User: The target is Spore-associated protein A from Jiangellaceae: MAAAAGPCGSSYRHIGHYPIGSSPVLGYMDVYWSGTTKRNCMVVNHSSATYGIKLYTEASIWPYGWSPPSCPSSVGCDGGMYSYYAGPVYTPAGVDMSNRCLNLKGVVDWTTATRTRVHCG

The starting antibody Fv, numbered sequentially along each chain, is: VH: EVQLVESGGGLVQPGGSLRLSCAASGFTFSDFPMNWVRQAPGKGLEWVGQIRGKFKGGTTHYAESVKGRFTISRDDSKNSLYLQMNSLKTEDTAVYYCARLPPSEILGQYWGQGTTVTVSS VL: DIVMTQTPLSLSVTPGQPASISCKSSQSELDTNTIILVNWVLQKPGQSPQRLIYEISNRDSGVPDRFSGSGSGTDFTLKISRVEAEDVGVYYCMQYSPIPTFGQGTKLEIK

Backbone model:
């Protein structure tokens, strides 16, 4: 039987799962990779503690060494008052991420987590 | 329009107490952490403290210089933020700003016009 | 806590000339997997602070394109390509961690 397509599309596989906040964890940065598109994708998912609660939720992803994306109207950023998730968001089309590192930002209820220089290849 | 209006400043002797208020309008007040920031005459901006919004139950954080002397509270039913200042010192003389300073910039950063506190013998 | 250090602390500029302000964070005592996303705030004489640049390089609504921000890691810069009389005031860099932290300010004056 076929697995359900992930939030980023069928060519993407899950490669990272990073918490936002602690005691309790408010959400997760879920990072994906596609060898077909050569892009990374991310979704910020609410945790069990915040599931179904409308809170400010943001997902931002960009290559290391680049400026952060503009929010909320860019391919690399999605932010708003959401109950379940923000994203999917993608690294820029036409930029081969195979040998590049990522920067990540996730926000749930104004609690921010960032990661830099991750998933370098 | 987002508006923040501080009040309650005045002249007080060292060791005295004063309570500042901030009336908020134009946004869902309970969804946002709120901040007090002060500026001594001729000096730069100094963060005083923050109170969290909906999910974190109004937990508070303070700059070390005011911890134990100042108390931030909020009344979401009145869209109001408060700063109770006790055991005032001459170094607390400043303009005090109420500010909405979200880490994500989609919703903007807003400052009141400030209220002046003078602590002198 | 993170410390934000600005240079110069004051700047006197002939109208029409460029200006540049530096902001450096004290990252040597911080977790290196954390990104510092600097904002730039202007306080004009007699006014409340107002944000110009958010998240390093994004201009706020209504901010002229002569203002630009850049930087990464621990080093951040605000540039004004052509200073005008209305640009006078004190410029602050700031960041969240997860609480706001301000630089000392840079006073910009017209020469």
């Amino acid at each position: 039987m076929a697995a359900a397509a992930g939030p980023c599309g069928s060519s993407y596989r899950h490669i990272g799962h990073y918490p936002i906040g602690s005691s309790p964890v408010l959400g997760y940065m879920d990072v994906y990779w596609s060898g077909t598109t050569k892009r990374n994708c991310m979704v910020v998912n609410h945790s069990s503690a915040t599931y179904g609660i409308k809170l400010y939720t943001e997902a931002s992803i960009w290559p290391y060494g680049w400026s952060p994306p503009s929010c909320p109207s860019s391919v690399g950023c999605d932010g708003g008052m959401y109950s379940y998730y923000a994203g999917p968001v993608y690294t820029p089309a036409g930029v081969d991420m195979s040998n590049r590192c990522l920067n990540l930002k996730g926000v749930v209820d104004w609690t921010t987590a960032t990661r830099t220089r991750v998933h370098c290849g | 329009e987002v508006q923040l209006v501080e009040s309650g400043g005045g002249l007080v002797q060292p060791g005295g107490s004063l309570r500042l208020s901030c009336a908020a309008s134009g946004f869902t007040f309970s969804d946002f952490p709120m901040n007090w920031v002060r500026q001594a005459p001729g000096k730069g901006l100094e963060w005083v403290g923050q109170i969290r919004g909906k999910f974190k139950g109004g937990t508070t954080h303070y700059a070390e210089s005011v911890k134990g002397r100042f108390t931030i509270s909020r009344d979401d039913s009145k869209n109001s933020l408060y700063l109770q200042m006790n055991s005032l010192k001459t170094e607390d003389t400043a303009v005090y700003y109420c500010a909405r300073l979200p880490p994500s910039e989609i919703l903007g950063q807003y400052w009141g016009q400030g209220t002046t506190v003078t602590v002198s013998s | 806590d993170i410390v934000m250090t600005q240079t110069p602390l004051s700047l006197s500029v002939t109208p029409g000339q460029p200006a540049s302000i530096s902001c450096k964070s004290s990252q040597s005592e911080l977790d290196t997997n954390t990104i510092i996303l600097v904002n730039w705030v202007l306080q004009k004489p007699g006014q409340s602070p107002q944000r110009l640049i958010y998240e390093i390089s994004n201009r706020d609504s209504g901010v002229p394109d002569r203002f630009s921000g850049s930087g990464s890691g621990t080093d951040f810069t605000l540039k004004i390509s052509r200073v005008e009389a209305e640009d006078v005031g004190v410029y602050y860099c700031m960041q969240y961690s997860p609480i706001p932290t301000f630089g000392q300010g840079t006073k910009l004056e017209i020469k």

Model: All structures and effects on binding here are computational predictions rather than measurements.

User: The first step is VL P98D, in CDR-L3, where Pro98 has no stable contact with the target. Is it beneficial, detrimental or neutral?

Model: Beneficial, as predicted, and it becomes the running best. Asp98 only grazes target Trp110, Thr111 and Thr112. The gain may be indirect: among other shifts, VH Pro103 gains a backbone hydrogen bond to target Lys105.

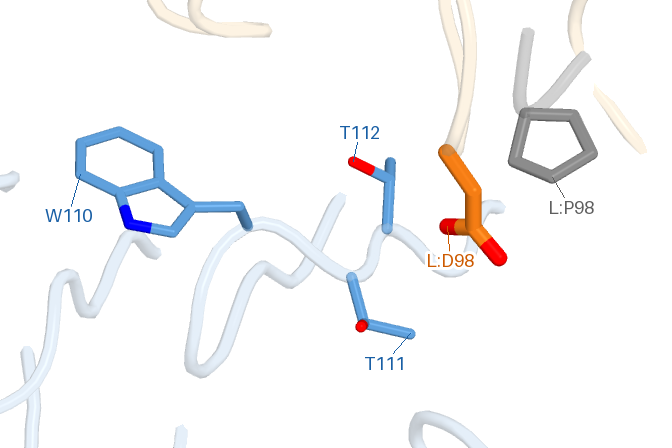
VL P98D, with the old side chain gray, the new one orange, and target Trp110, Thr111 and Thr112 blue. Here and below, any dashes link polar atoms that lie close in one sampled model; the text counts only contacts that most of the models share.

User: VL Thr32, in CDR-L1, brushes target Thr116. Where does T32N stand relative to the running best?

Model: Far behind in predicted binding, so Thr32 stays. The variant cannot be placed reliably on the target, leaving no contacts to explain the drop.

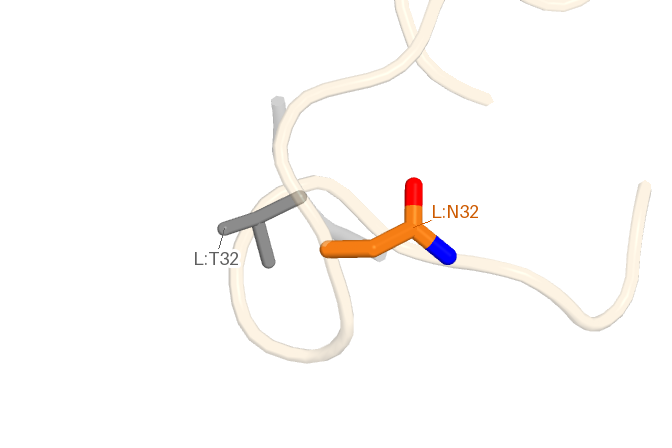
VL T32N, with no target residue near enough to draw.

User: VH Leu107, in CDR-H3, lies against target Tyr56 and Trp110. Should L107Y go into affinity maturation?

Model: Yes; it is predicted to boost binding and joins VL P98D in the running best. Tyr107 meets the same two residues, whose rings may suit an aromatic partner. VH Arg52 and Lys56 also gain hydrogen bonds to the target backbone, at Trp110 and Asp109 respectively.

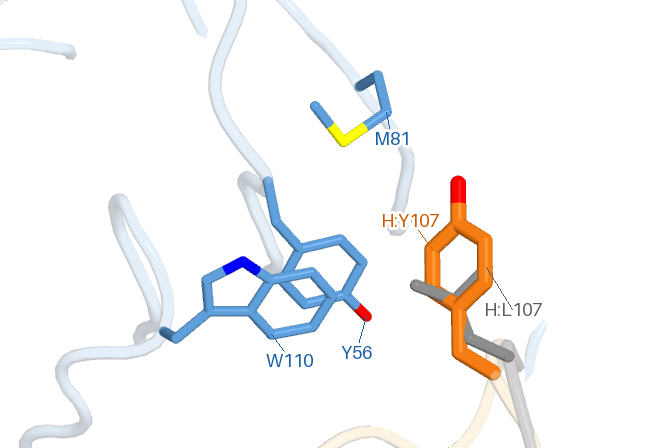
VH L107Y with target Tyr56, Met81 and Trp110.

User: VL Asn58, in CDR-L2, rests on target Ser70. N58H: good idea or bad idea?

Model: Neither, really. Predicted binding holds steady, and Asn58 stays. His58 hydrogen-bonds to target Ser70 and the Pro68 backbone, but VH Arg52 loses its bond to target Trp110, perhaps cancelling the benefit.

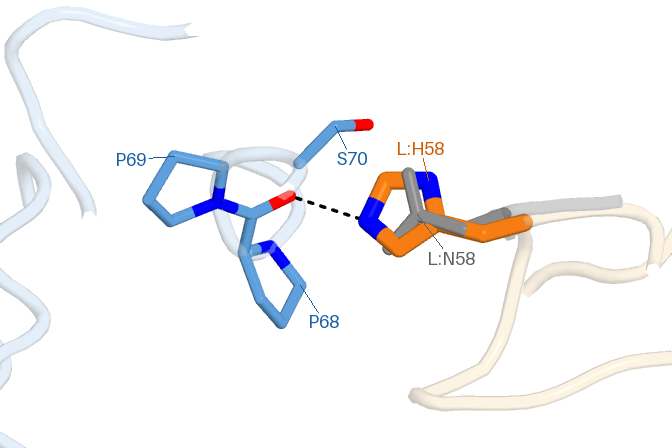
VL N58H with target Pro68, Pro69 and Ser70.

User: VL Glu55, in CDR-L2, forms a salt bridge with target Lys105 but sits near the like-charged target Glu58. Is E55V an improvement?

Model: No; computed binding is about the same, so Glu55 remains. Val55 contacts target Pro68, and VH Glu105 takes over the bridge to target Lys105. That and reduced repulsion may offset the bonds lost by VH Arg52 and Lys56.

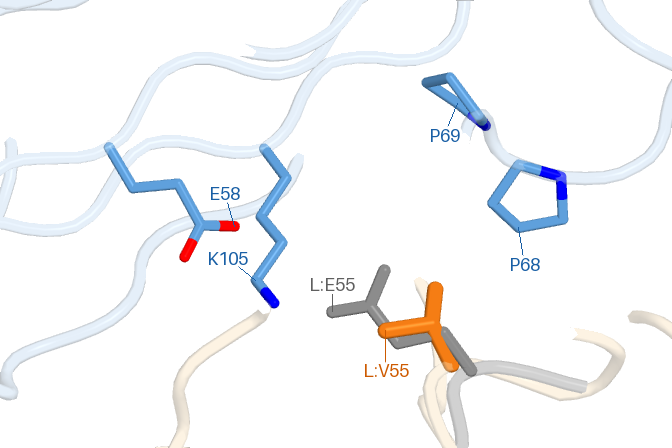
VL E55V with target Glu58, Pro68, Pro69 and Lys105.

User: VL Asn33, in CDR-L1, lightly touches target Thr114, Arg115 and Thr116. Choose a label for N33Y: beneficial, detrimental or neutral.

Model: Detrimental in the prediction, so it is dropped. Tyr33 leans on target Arg115 and pairs backbone to backbone with Thr116. However, VH Lys56 loses its hydrogen bond and salt bridge to target Asp109. The neutral VL E55V loses those too, so the contacts leave the cause unclear.

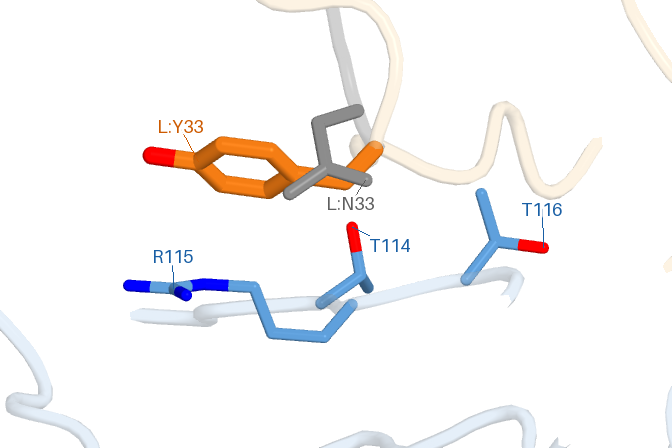
VL N33Y with target Thr114, Arg115 and Thr116.

User: VL Glu29, in CDR-L1, hydrogen-bonds to target Tyr64. How does E29M compare with the running best?

Model: Level with it in modelled binding, and Glu29 stays. Met29 finds no lasting partner, which suggests the hydrogen bond is dispensable.

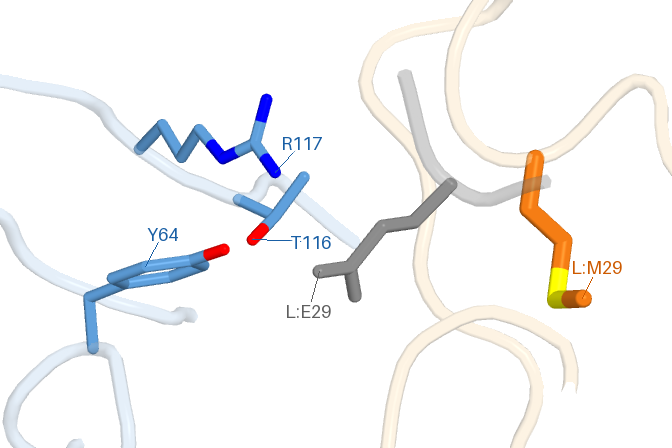
VL E29M with target Tyr64, Thr116 and Arg117.

User: VL Leu30, in CDR-L1, just reaches target Arg117. Does L30V belong in affinity maturation?

Model: It is optional; predicted binding is essentially unaffected, and it is not carried forward. The shorter valine makes no consistent contact, so leucine's light touch probably contributes little.

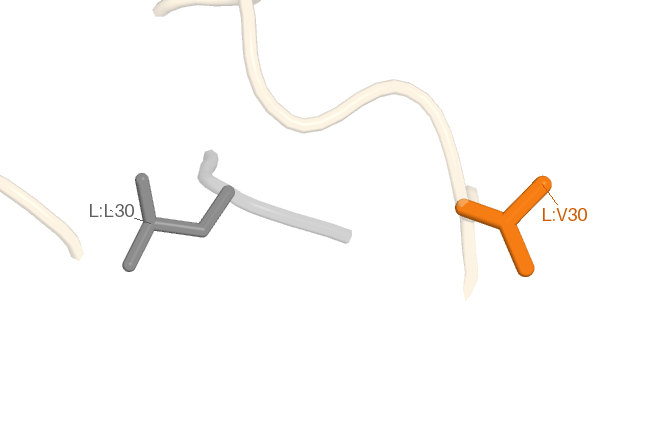
VL L30V, with the old binder overlaid on the new pose and no target residue near enough to draw.

User: VL Ile56, in CDR-L2, sits against target Pro68. Is I56S a good or bad idea?

Model: Neither; expected affinity hardly moves, and Ile56 is kept. Ser56 gives up the contact, implying that this small nonpolar patch carries little weight.

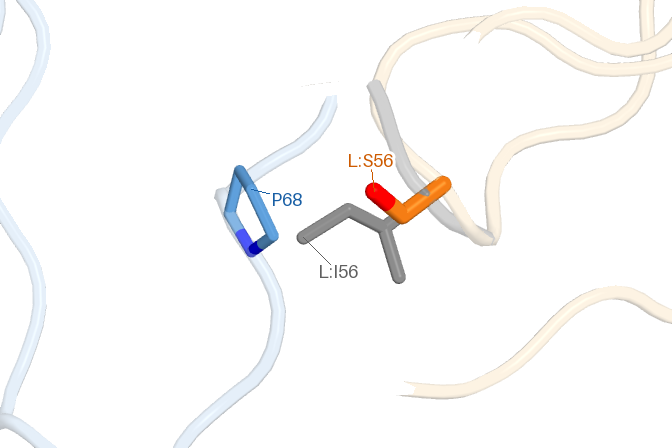
VL I56S with target Pro68.

User: VH Lys56, in CDR-H2, forms a salt bridge with target Asp109 and hydrogen-bonds to its backbone and to target Thr111. Does K56T improve binding?

Model: No; it is predicted to be neither better nor worse, so Lys56 stays. Thr56 only skims target Asp109. The lysine's bonds may barely repay the cost of shedding water.

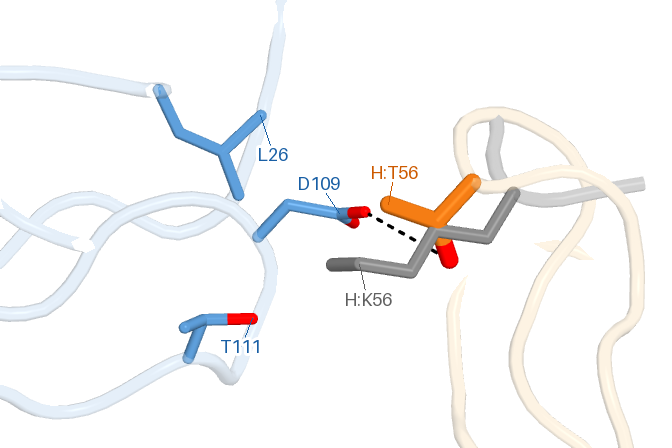
VH K56T with target Leu26, Asp109 and Thr111.

User: VL Ile35, in CDR-L1, nestles among target Trp62, Asn103, Thr114, Arg115 and Thr116, with a backbone hydrogen bond to Thr114. Is I35E beneficial, detrimental or neutral?

Model: Detrimental to predicted binding, so Ile35 remains. Glu35 keeps the backbone bond and adds a hydrogen bond to target Thr116, but loses the packing. A charged group is probably a poor replacement for a branched hydrocarbon here.

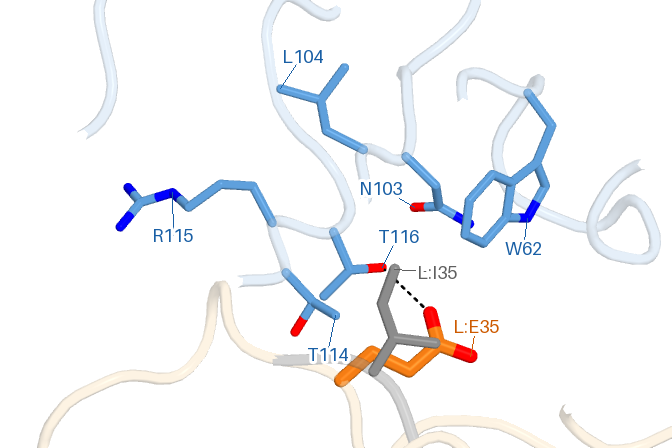
VL I35E with target Trp62, Asn103, Thr114, Arg115 and Thr116.

User: VH Asp31, in CDR-H1, contacts target Met81 and makes a backbone hydrogen bond to target Trp110. Where does D31I stand?

Model: Behind the running best in computed binding, and it is set aside. Ile31 keeps both contacts. VH Arg52 loses its packing and hydrogen bond with target Trp110, and VH Lys56 its bond to the target Asp109 backbone. Neutral variants also lose those hydrogen bonds, so the explanation is uncertain.

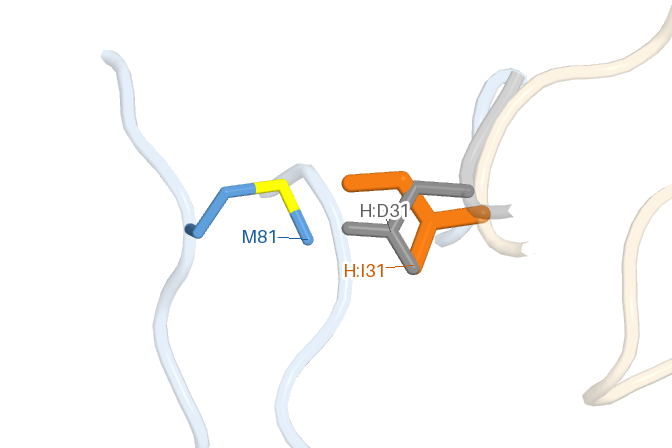
VH D31I with target Met81.

User: VH Ile106, in CDR-H3, packs against target Cys71 and Gly79. Should I106M go into affinity maturation?

Model: Optional; modelled binding is much the same, and Ile106 stays. Met106 keeps those contacts and also reaches target Tyr56 and Pro72. The cost of ordering its flexible side chain may absorb the gain.

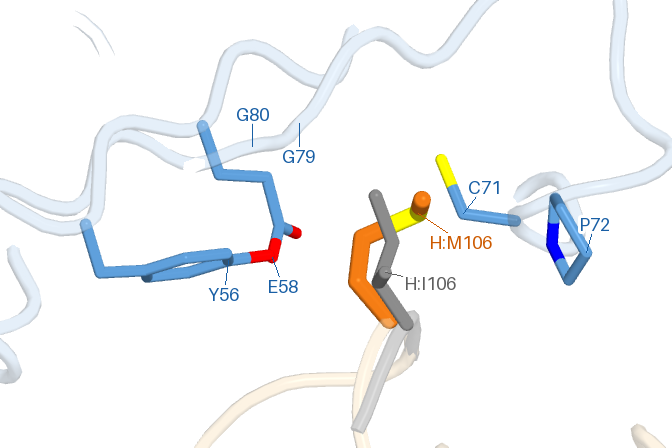
VH I106M with target Tyr56, Cys71, Pro72 and Gly79.

User: Back to VL Leu30 and its glancing contact with target Arg117. L30D: good idea or bad idea?

Model: Good idea; predicted affinity rises, and it enters the running best. Asp30 forms a salt bridge with target Arg117. Since valine makes little difference here, the complementary charge probably matters more than the smaller size.

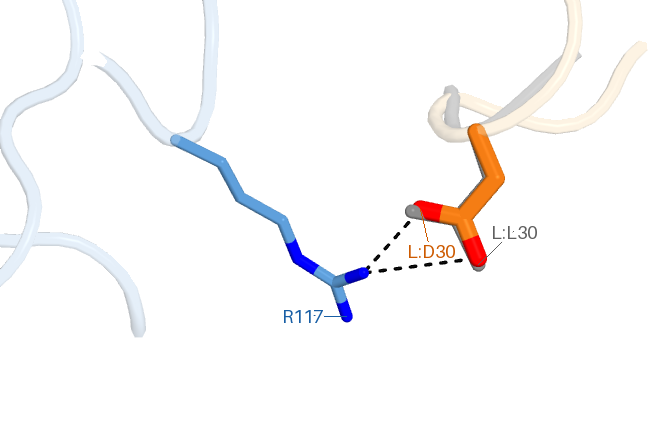
VL L30D with target Arg117.

User: Which design is best overall?

Model: The one combining VL P98D, VH L107Y and VL L30D. It has a confidently modelled interface and is predicted to bind far better than the start. Its sequence is: VH: EVQLVESGGGLVQPGGSLRLSCAASGFTFSDFPMNWVRQAPGKGLEWVGQIRGKFKGGTTHYAESVKGRFTISRDDSKNSLYLQMNSLKTEDTAVYYCARLPPSEIYGQYWGQGTTVTVSS VL: DIVMTQTPLSLSVTPGQPASISCKSSQSEDDTNTIILVNWVLQKPGQSPQRLIYEISNRDSGVPDRFSGSGSGTDFTLKISRVEAEDVGVYYCMQYSDIPTFGQGTKLEIK

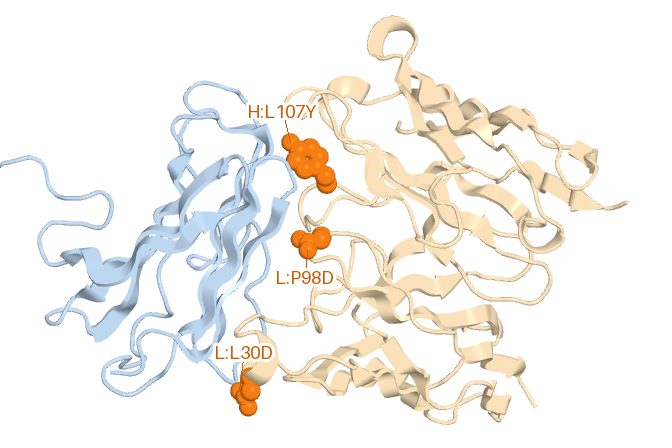
The final complex, with the target pale blue, the binder pale orange and the substituted side chains as orange spheres.

User: What does this target want from a binder?

Model: The predictions favor surrounding target Trp110 with rings: VH Phe32, Pro33, Pro102, Pro103 and Tyr107, where tyrosine outperforms leucine. VH Arg52 adds hydrogen bonds nearby, and VH Phe55 covers a largely nonpolar patch around target Leu26 and Ile53, though neither position is varied here. On VL, they favor a hydrophobic side chain at position 35, an acidic one at 30 facing target Arg117, and aspartate over proline at 98.

They argue against glutamate at VL 35, tyrosine at VL 33, isoleucine at VH 31 and especially asparagine at VL 32. VL 29, 55, 56 and 58 and VH 56 and 106 tolerate the substitutions tried, and extra contacts alone do not ensure better predicted binding.